# Swapping side chains on a minibinder for an Asp23/Gls24 protein

The target is an Asp23/Gls24 family envelope stress response protein from Eubacteriales.

Target sequence: MDVRNSIDGSLQISNEVVAKIAKLATLEIDGVADVSSGSMQSVRGLLSKASLQKPVTVDLSDGVAVVQVHVIAKYGSKIMPVCAKVQENVKQTIQNMTGITVSRVDVIVAGLEEPAADQHK

Starting binder, 83 residues: QFPDIKLALRSGGGSSREAAQAFFNEYSDLMIDAVENDDEEELEAVEAAVTQVDVPNEEFRRARRLLRRLFSWLYARLRRRRR

Backbone model:
């Protein structure tokens, strides 16, 4: 008599909620300093508008989600393994939480946490 | 102060699916906001409110189940990242 939770998965999770979940899942990966599109490091006088991209975007195409996250990596982290861990964790978390199929997670390294080596003055 | 958790049940045409969607969106946003503010007490208050909701149909029951799953994930992470 009670089969409703197995057959009626009509609840739709908003892109905003998915994006927030992705942000939190990204931040838990060792090597990620922040989720940001990179404007925090420096501002050239007139470019602040161009730097206001959303650091996390979700695109639903063909019934599946494509997630993009922009990260600031920690100094000294191994970028390729960090990105792979972010991809896996974000995908697994979203699918486990929401049931939404995630086909791809794009990780864009938008910057690095300030490296101590570049401040030799 | 405390989040104003609104039980915004849409009743006006029988789109209980839309009401359950609003319920999920409202509470999930509150949970995530609490975590972003590092506010464990707020997160616990939101979960308590979710648990106390008298769900009127299966769409709401599914939404509550997802919210409780989200809470468990967020709560574990909040405590781990703080430490």
């Amino acid at each position: 008599m009670d089969v409703r939770n197995s057959i009626d998965g009509s609840l739709q999770i908003s892109n905003e909620v998915v994006a927030k979940i992705a942000k939190l899942a990204t931040l838990e990966i060792d090597g990620v300093a922040d989720v940001s599109s990179g404007s925090m490091q420096s501002v050239r006088g007139l470019l602040s508008k161009a730097s206001l991209q959303k650091p996390v975007t979700v695109d639903l195409s063909d019934g599946v989600a494509v997630v993009q996250v922009h990260v600031i990596a920690k100094y000294g982290s191994k970028i390729m393994p960090v990105c792979a861990k972010v991809q896996e964790n974000v995908k697994q978390t979203i699918q486990n939480m929401t049931g939404i199929t995630v086909s791809r997670v794009d990780v864009i390294v938008a910057g690095l946490e300030e490296p101590a080596a570049d401040q030799h003055k | 102060q405390f989040p104003d958790i609104k039980l915004a049940l849409r009743s006006g045409g029988g789109s209980s699916r839309e009401a359950a969607q609003a319920f999920f969106n409202e509470y999930s946003d509150l949970m995530i906001d609490a975590v972003e503010n590092d506010d464990e007490e707020e997160l616990e208050a939101v979960e308590a409110a979710v648990t106390q909701v008298d769900v009127p149909n299966e769409e709401f029951r599914r939404a509550r189940r997802l919210l409780r799953r989200l809470f468990s994930w967020l709560y574990a992470r909040l405590r781990r990242r703080r430490r």

The site comprises a target loop from D8 to S14 and two helical stretches, V17 to E28 and T93 to T98. The binder faces it with helices 2 and 4. All structures and effects on binding here are computed, so they are informed guesses rather than measurements. Every swap is made in the binder, on the best design so far.

## Design 1: R17N

True or false: with R17N, the binder is predicted to bind less well than the starting design.

Prediction: False; it does about as well. Binder R17 rests against target S10, whereas asparagine has no steady partner. The pose shifts, and new contacts appear, including a salt bridge from binder R80 to target E28, which may offset the loss. The swap is not kept.

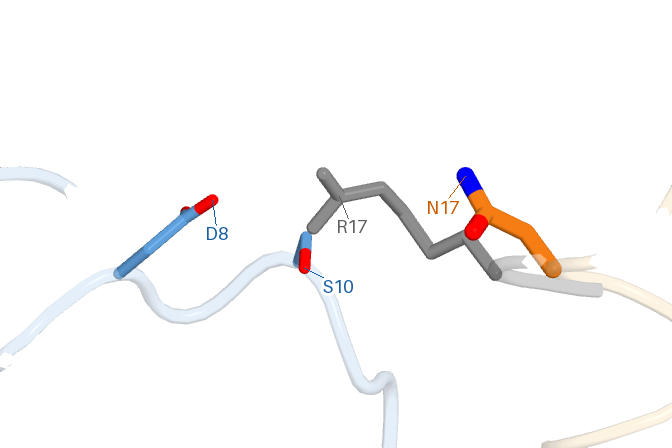
R17N near target D8 and S10, with the old side chain gray, the new one orange and target residues blue. Dashes in these pictures mark polar contacts in a single prediction; the text follows the consensus of the predictions, so the two can differ.

## Design 2: Q21H + R65Y

If the best design so far acquires Q21H + R65Y, which way does binding move?

Prediction: Probably nowhere. Histidine keeps binder Q21's packing against target L11 and Q12 but loses its hydrogen bond to the Q12 backbone. Binder position 65 makes no lasting contact either way. Neither swap is kept.

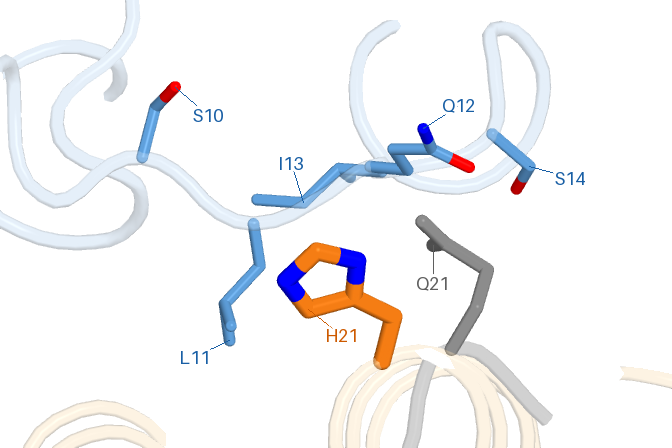
Q21H beside target L11, Q12 and I13.

## Design 3: A20V + F24R

Quick check on A20V + F24R: gain, loss, or wash?

Prediction: Loss. Binder F24 lies against target L11 and I13, and binder A20 grazes L11. The variant cannot be placed reliably. A charge among these hydrophobic side chains is a plausible cause, though the bulkier valine could contribute. Both swaps are dropped.

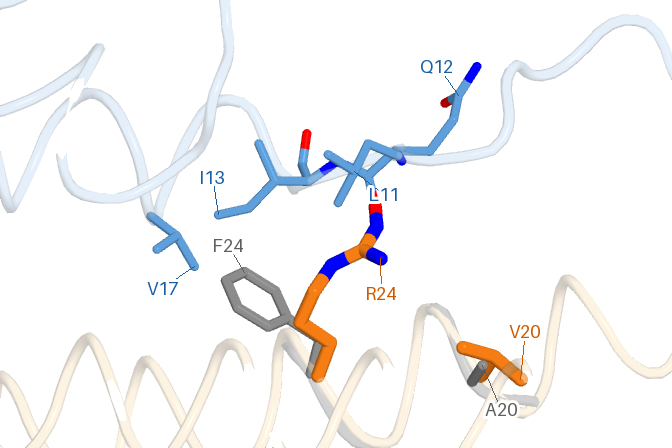
A20V + F24R with target L11, Q12, I13 and V17.

## Design 4: F24M + N25T

True or false: F24M + N25T weakens predicted binding relative to the best design so far.

Prediction: False; it holds level. Methionine covers target L11 and I13 as phenylalanine does, suggesting that a flexible hydrophobic chain can stand in for the ring. Binder N25 only brushes target Q12 and S14, while threonine hydrogen-bonds to S14. The pair is set aside.

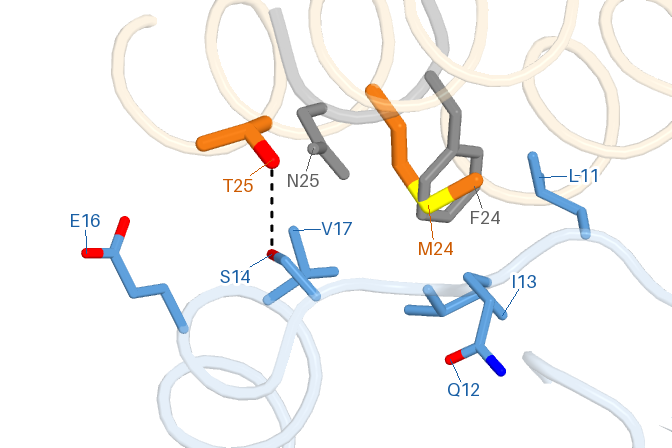
F24M + N25T with target L11, Q12, I13 and S14.

## Design 5: R61D

Suppose the best design so far takes on R61D: where does binding go?

Prediction: Most likely it stays flat. Neither side chain at binder position 61 engages the target steadily, which probably explains why reversing the charge matters so little. The arginine stays.

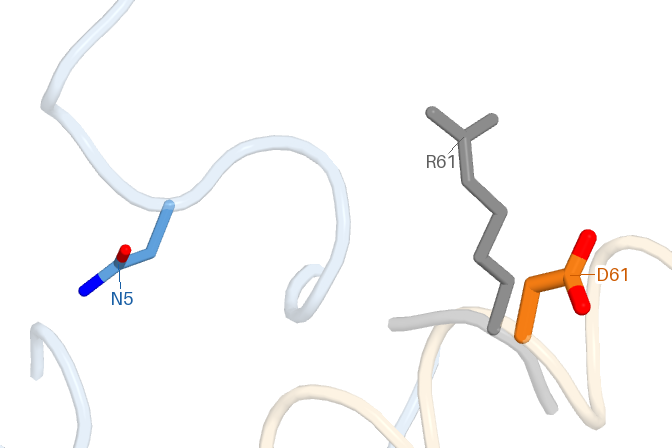
R61D with target N5.

## Design 6: E36I + E59M

Is E36I + E59M a gain, a loss, or a wash?

Prediction: A wash. Binder E36 skims target K23 and L24, while isoleucine settles against both and reaches L27. Binder position 59 loses a faint contact with target S10. The pose also shifts, separating binder L70 from target I21, so gains and losses may cancel. Neither swap carries forward.

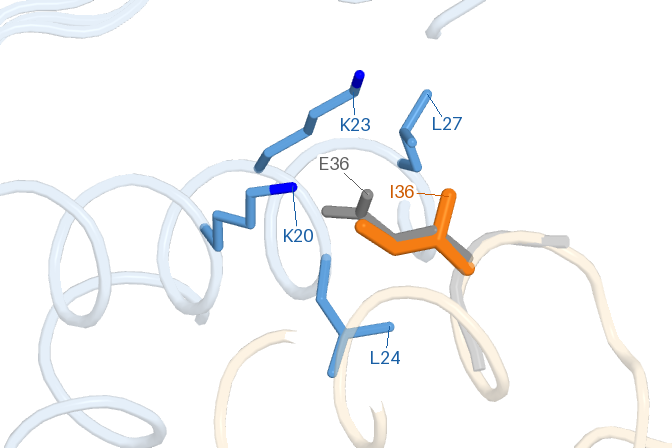
E36I near target K23, L24 and L27, with the old binder laid onto the new pose.

## Design 7: R62Q

True or false: with R62Q, modelled binding falls below that of the best design so far.

Prediction: False; it is about equal. Binder R62 hydrogen-bonds to the backbone of target D8. The variant's placement is uncertain, so contacts cannot explain the tie. The swap is not adopted.

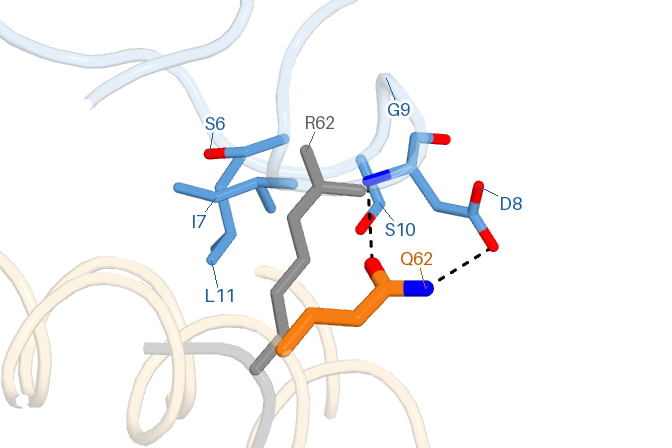
R62Q beside target D8, G9, S10 and L11.

## Design 8: I32M + L70Y

With I32M + L70Y added, in which direction does binding move?

Prediction: Downward, most likely. Binder I32 sits against target K20 and L24, and binder L70 against target I21 and M97. No dependable pose emerges for the variant. Tyrosine may be too large or polar for leucine's place, but the two swaps cannot be judged separately. Both are dropped.

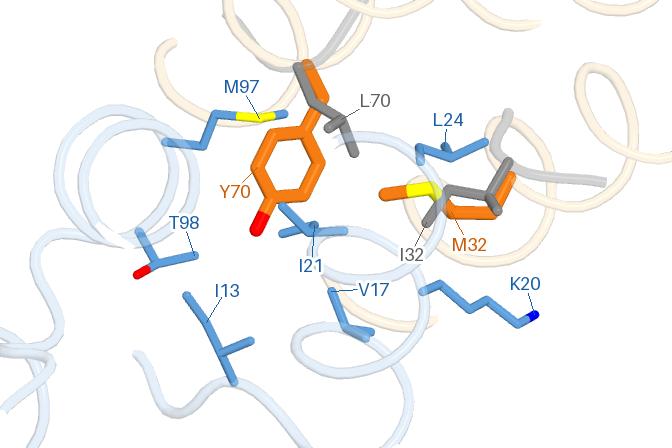
I32M + L70Y among target K20, I21, L24 and M97.

## Design 9: V35W + R69M

Gain, loss, or wash for V35W + R69M?

Prediction: Loss. Binder R69 leans on target M97 and donates a hydrogen bond to the backbone of target N96, which a methionine side chain cannot do. Binder V35 has no steady target contact, but tryptophan there might disturb the binder's own packing. With the new pose unresolved, either could be responsible. Neither is kept.

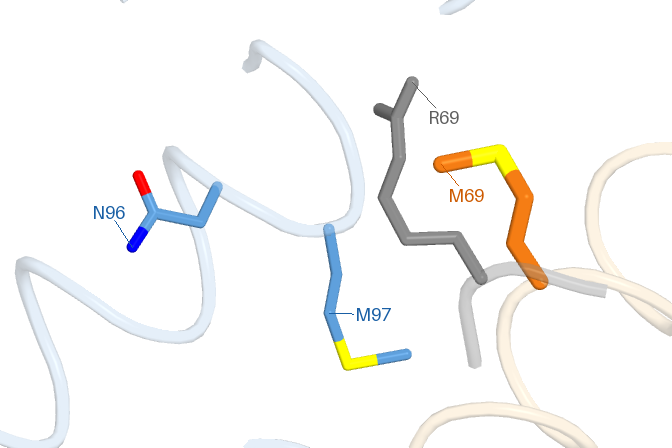
R69M beside target N96 and M97.

## Design 10: L66E

True or false: L66E is expected to weaken binding.

Prediction: True. Binder L66 only lightly touches target L11, I13 and M97, but all three are hydrophobic. Although the variant has no reliable pose, a likely cost is stripping water from a carboxylate in these nonpolar surroundings. The leucine stays.

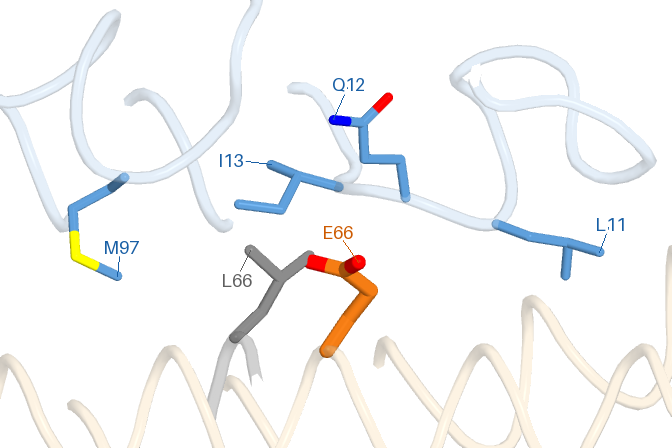
L66E among target L11, I13 and M97.

## Design 11: L70D

If the best design so far acquires L70D, what happens to binding?

Prediction: It probably falls. Binder L70 nestles against target I21 and M97. Aspartate is shorter and charged, so it presumably suits that oily surface poorly, though its own contacts are uncertain. The swap is discarded.

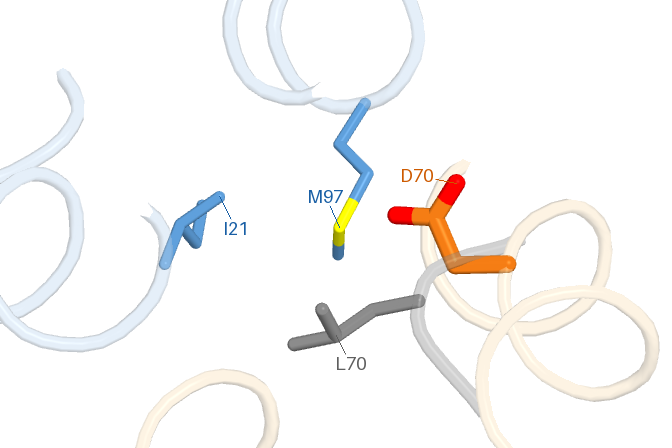
L70D with target I21 and M97.

## Design 12: Q1N + R62E

Quick check on Q1N + R62E: gain, loss, or wash?

Prediction: Wash. Binder Q1 sits in a loop without a steady target partner. Glutamate cannot donate binder R62's hydrogen bond to the target D8 backbone, hinting that this bond is dispensable, but the variant's pose is too doubtful to say more. Neither swap is retained.

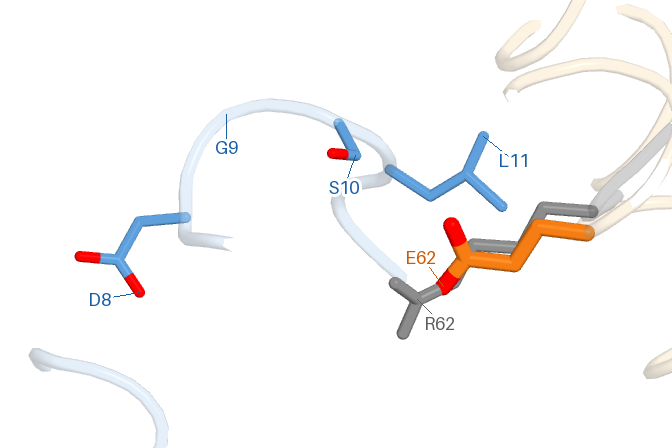
R62E beside target D8, G9, S10 and L11.

## Design 13: Q21M + L70Q

True or false: with Q21M + L70Q, predicted binding falls short of the best design so far.

Prediction: True. Methionine cannot reproduce binder Q21's hydrogen bond to the target Q12 backbone, and glutamine puts a polar amide where binder L70 meets target I21 and M97. The L70D result makes the second swap a suspect, but this pair, which yields no trustworthy pose, does not isolate it. Both are dropped.

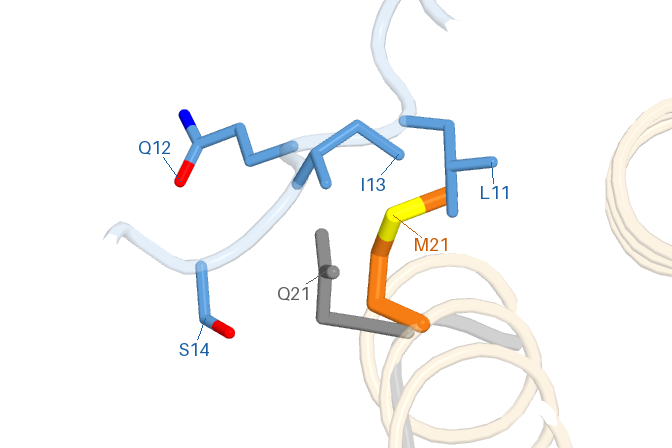
Q21M near target L11, Q12 and I13, with the variant laid onto the earlier design's pose.

## Design 14: R62N

Imagine R62N in the best design so far: which way does binding go?

Prediction: Probably neither way. The hydrogen bond to target D8 fades to a glancing contact, and binder L70 loses touch with target I21. As with glutamine and glutamate, the result suggests that binder position 62 is permissive. The swap is not kept.

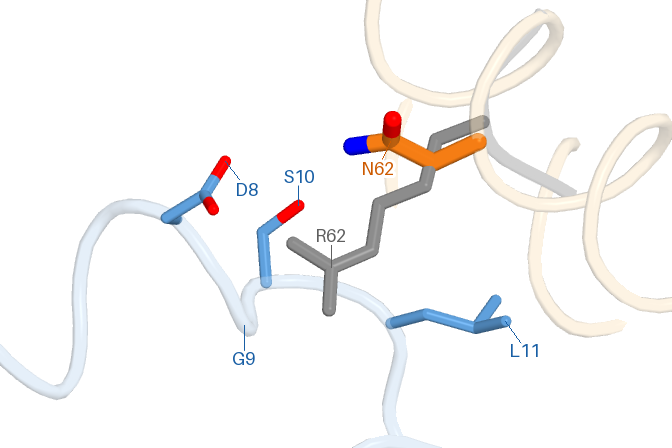
R62N with target D8, G9, S10 and L11.

## Design 15: L66F + R77K

Does L66F + R77K bring a gain, a loss, or a wash?

Prediction: A wash. Phenylalanine keeps binder position 66 hydrophobic near target L11, I13 and M97, and lysine keeps the charge that binder R77 uses in its salt bridge with target E28. Conserved chemistry may explain the tie, though the new contacts are unresolved. The starting design remains the best so far.

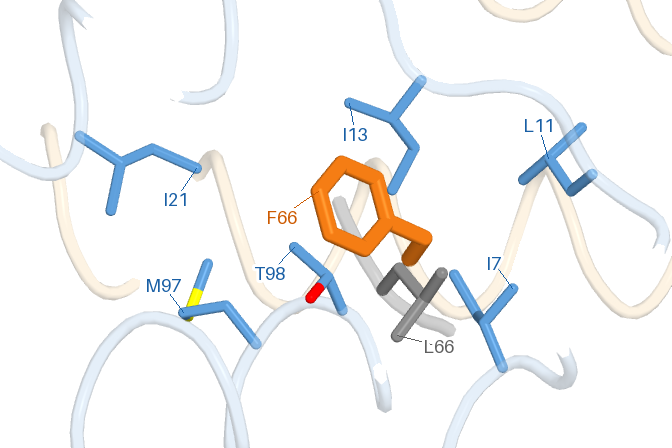
L66F among target L11, I13, I21 and M97.

## Design 16: D29S + R77F

True or false: D29S + R77F lowers predicted binding.

Prediction: False; modelled binding is far better. Binder R77's salt bridge with target E28 gives way to a phenyl ring lying across target L24, L27 and E28. Binder D29's salt bridge with target K20 also goes, and serine merely grazes target V17. However, binder D33 now pairs with that lysine, while binder N25 meets target I13 and hydrogen-bonds to the S14 backbone.

Covering the target's leucines may help, as may the rearranged contacts along binder helix 2, but neither swap is tested alone. Both carry forward in the new best design so far.

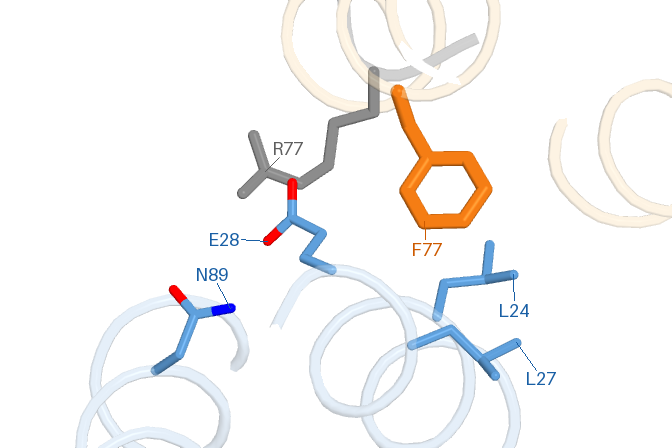
R77F with target L24, L27 and E28.

## Design 17: Q21S

If the design carrying D29S + R77F also acquires Q21S, which way does binding move?

Prediction: Upward, most likely, and by a lot. In the best design so far, binder Q21 touches target L11 and Q12 but no longer hydrogen-bonds to the Q12 backbone. Serine makes that bond. Binder N25 gains contact with target V17, binder I32 with target L24, and binder E36 forms a salt bridge with target K23. The shorter side chain may let helix 2 seat more snugly. Q21S is kept.

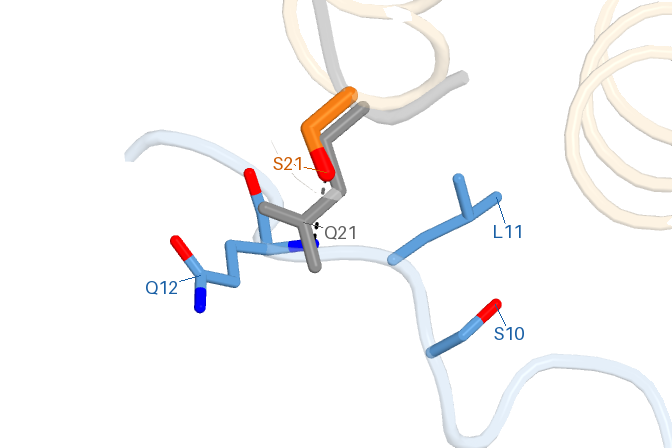
Q21S beside target S10, L11 and Q12.

## Design 18: R17K

Quick check on R17K: gain, loss, or wash?

Prediction: Wash. Binder R17 contacts target S10, while lysine reaches target Q12 instead. Together with R17N, this suggests that the position demands no particular length or charge. The swap is not kept.

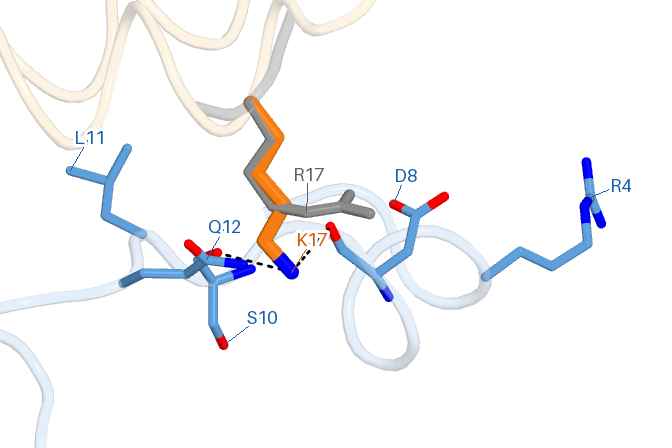
R17K near target S10, L11 and Q12.

## What this target wants from a binder

The best design overall is design 17, carrying Q21S + D29S + R77F. It is predicted to bind far better than the start, and its interface is modelled with confidence.

Final sequence: QFPDIKLALRSGGGSSREAASAFFNEYSSLMIDAVENDDEEELEAVEAAVTQVDVPNEEFRRARRLLRRLFSWLYAFLRRRRR

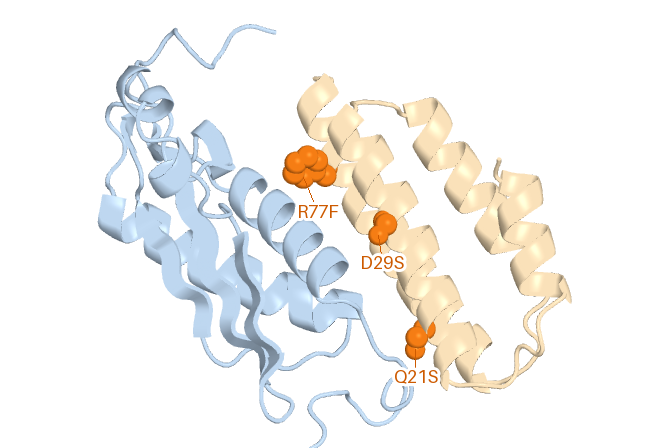
The whole final complex, with the target pale blue, the binder pale orange and side chains that differ from the start as orange spheres.

The predictions favor a hydrophobic center. Binder F24 and A63 meet target I13 and L11, respectively, while binder L70, W73 and F77 together cover target I21, L24, A25, L27, T93 and M97. Methionine at binder position 24 and phenylalanine at 66 appear tolerated, each within a pair of swaps. The evidence for binder F77 likewise comes only alongside S29.

Along the target loop, the predictions favor compact hydrogen-bonding side chains: binder S21 and N25 engage the backbone of target Q12, and N25 also that of S14. Complementary charges line the rim, pairing binder D33, E36 and R80 with target K20, K23 and E28, respectively, while binder R69 reaches the backbone of target N96. Binder positions 17, 61 and 62 seem forgiving.

The clearest thing to avoid is a negative charge at binder position 66 or 70. Paired swaps also cast doubt on arginine at binder position 24, methionine at 69, and tyrosine or glutamine at 70. Overall, the predictions favor keeping the center nonpolar and placing charges at the edge, where they can find partners.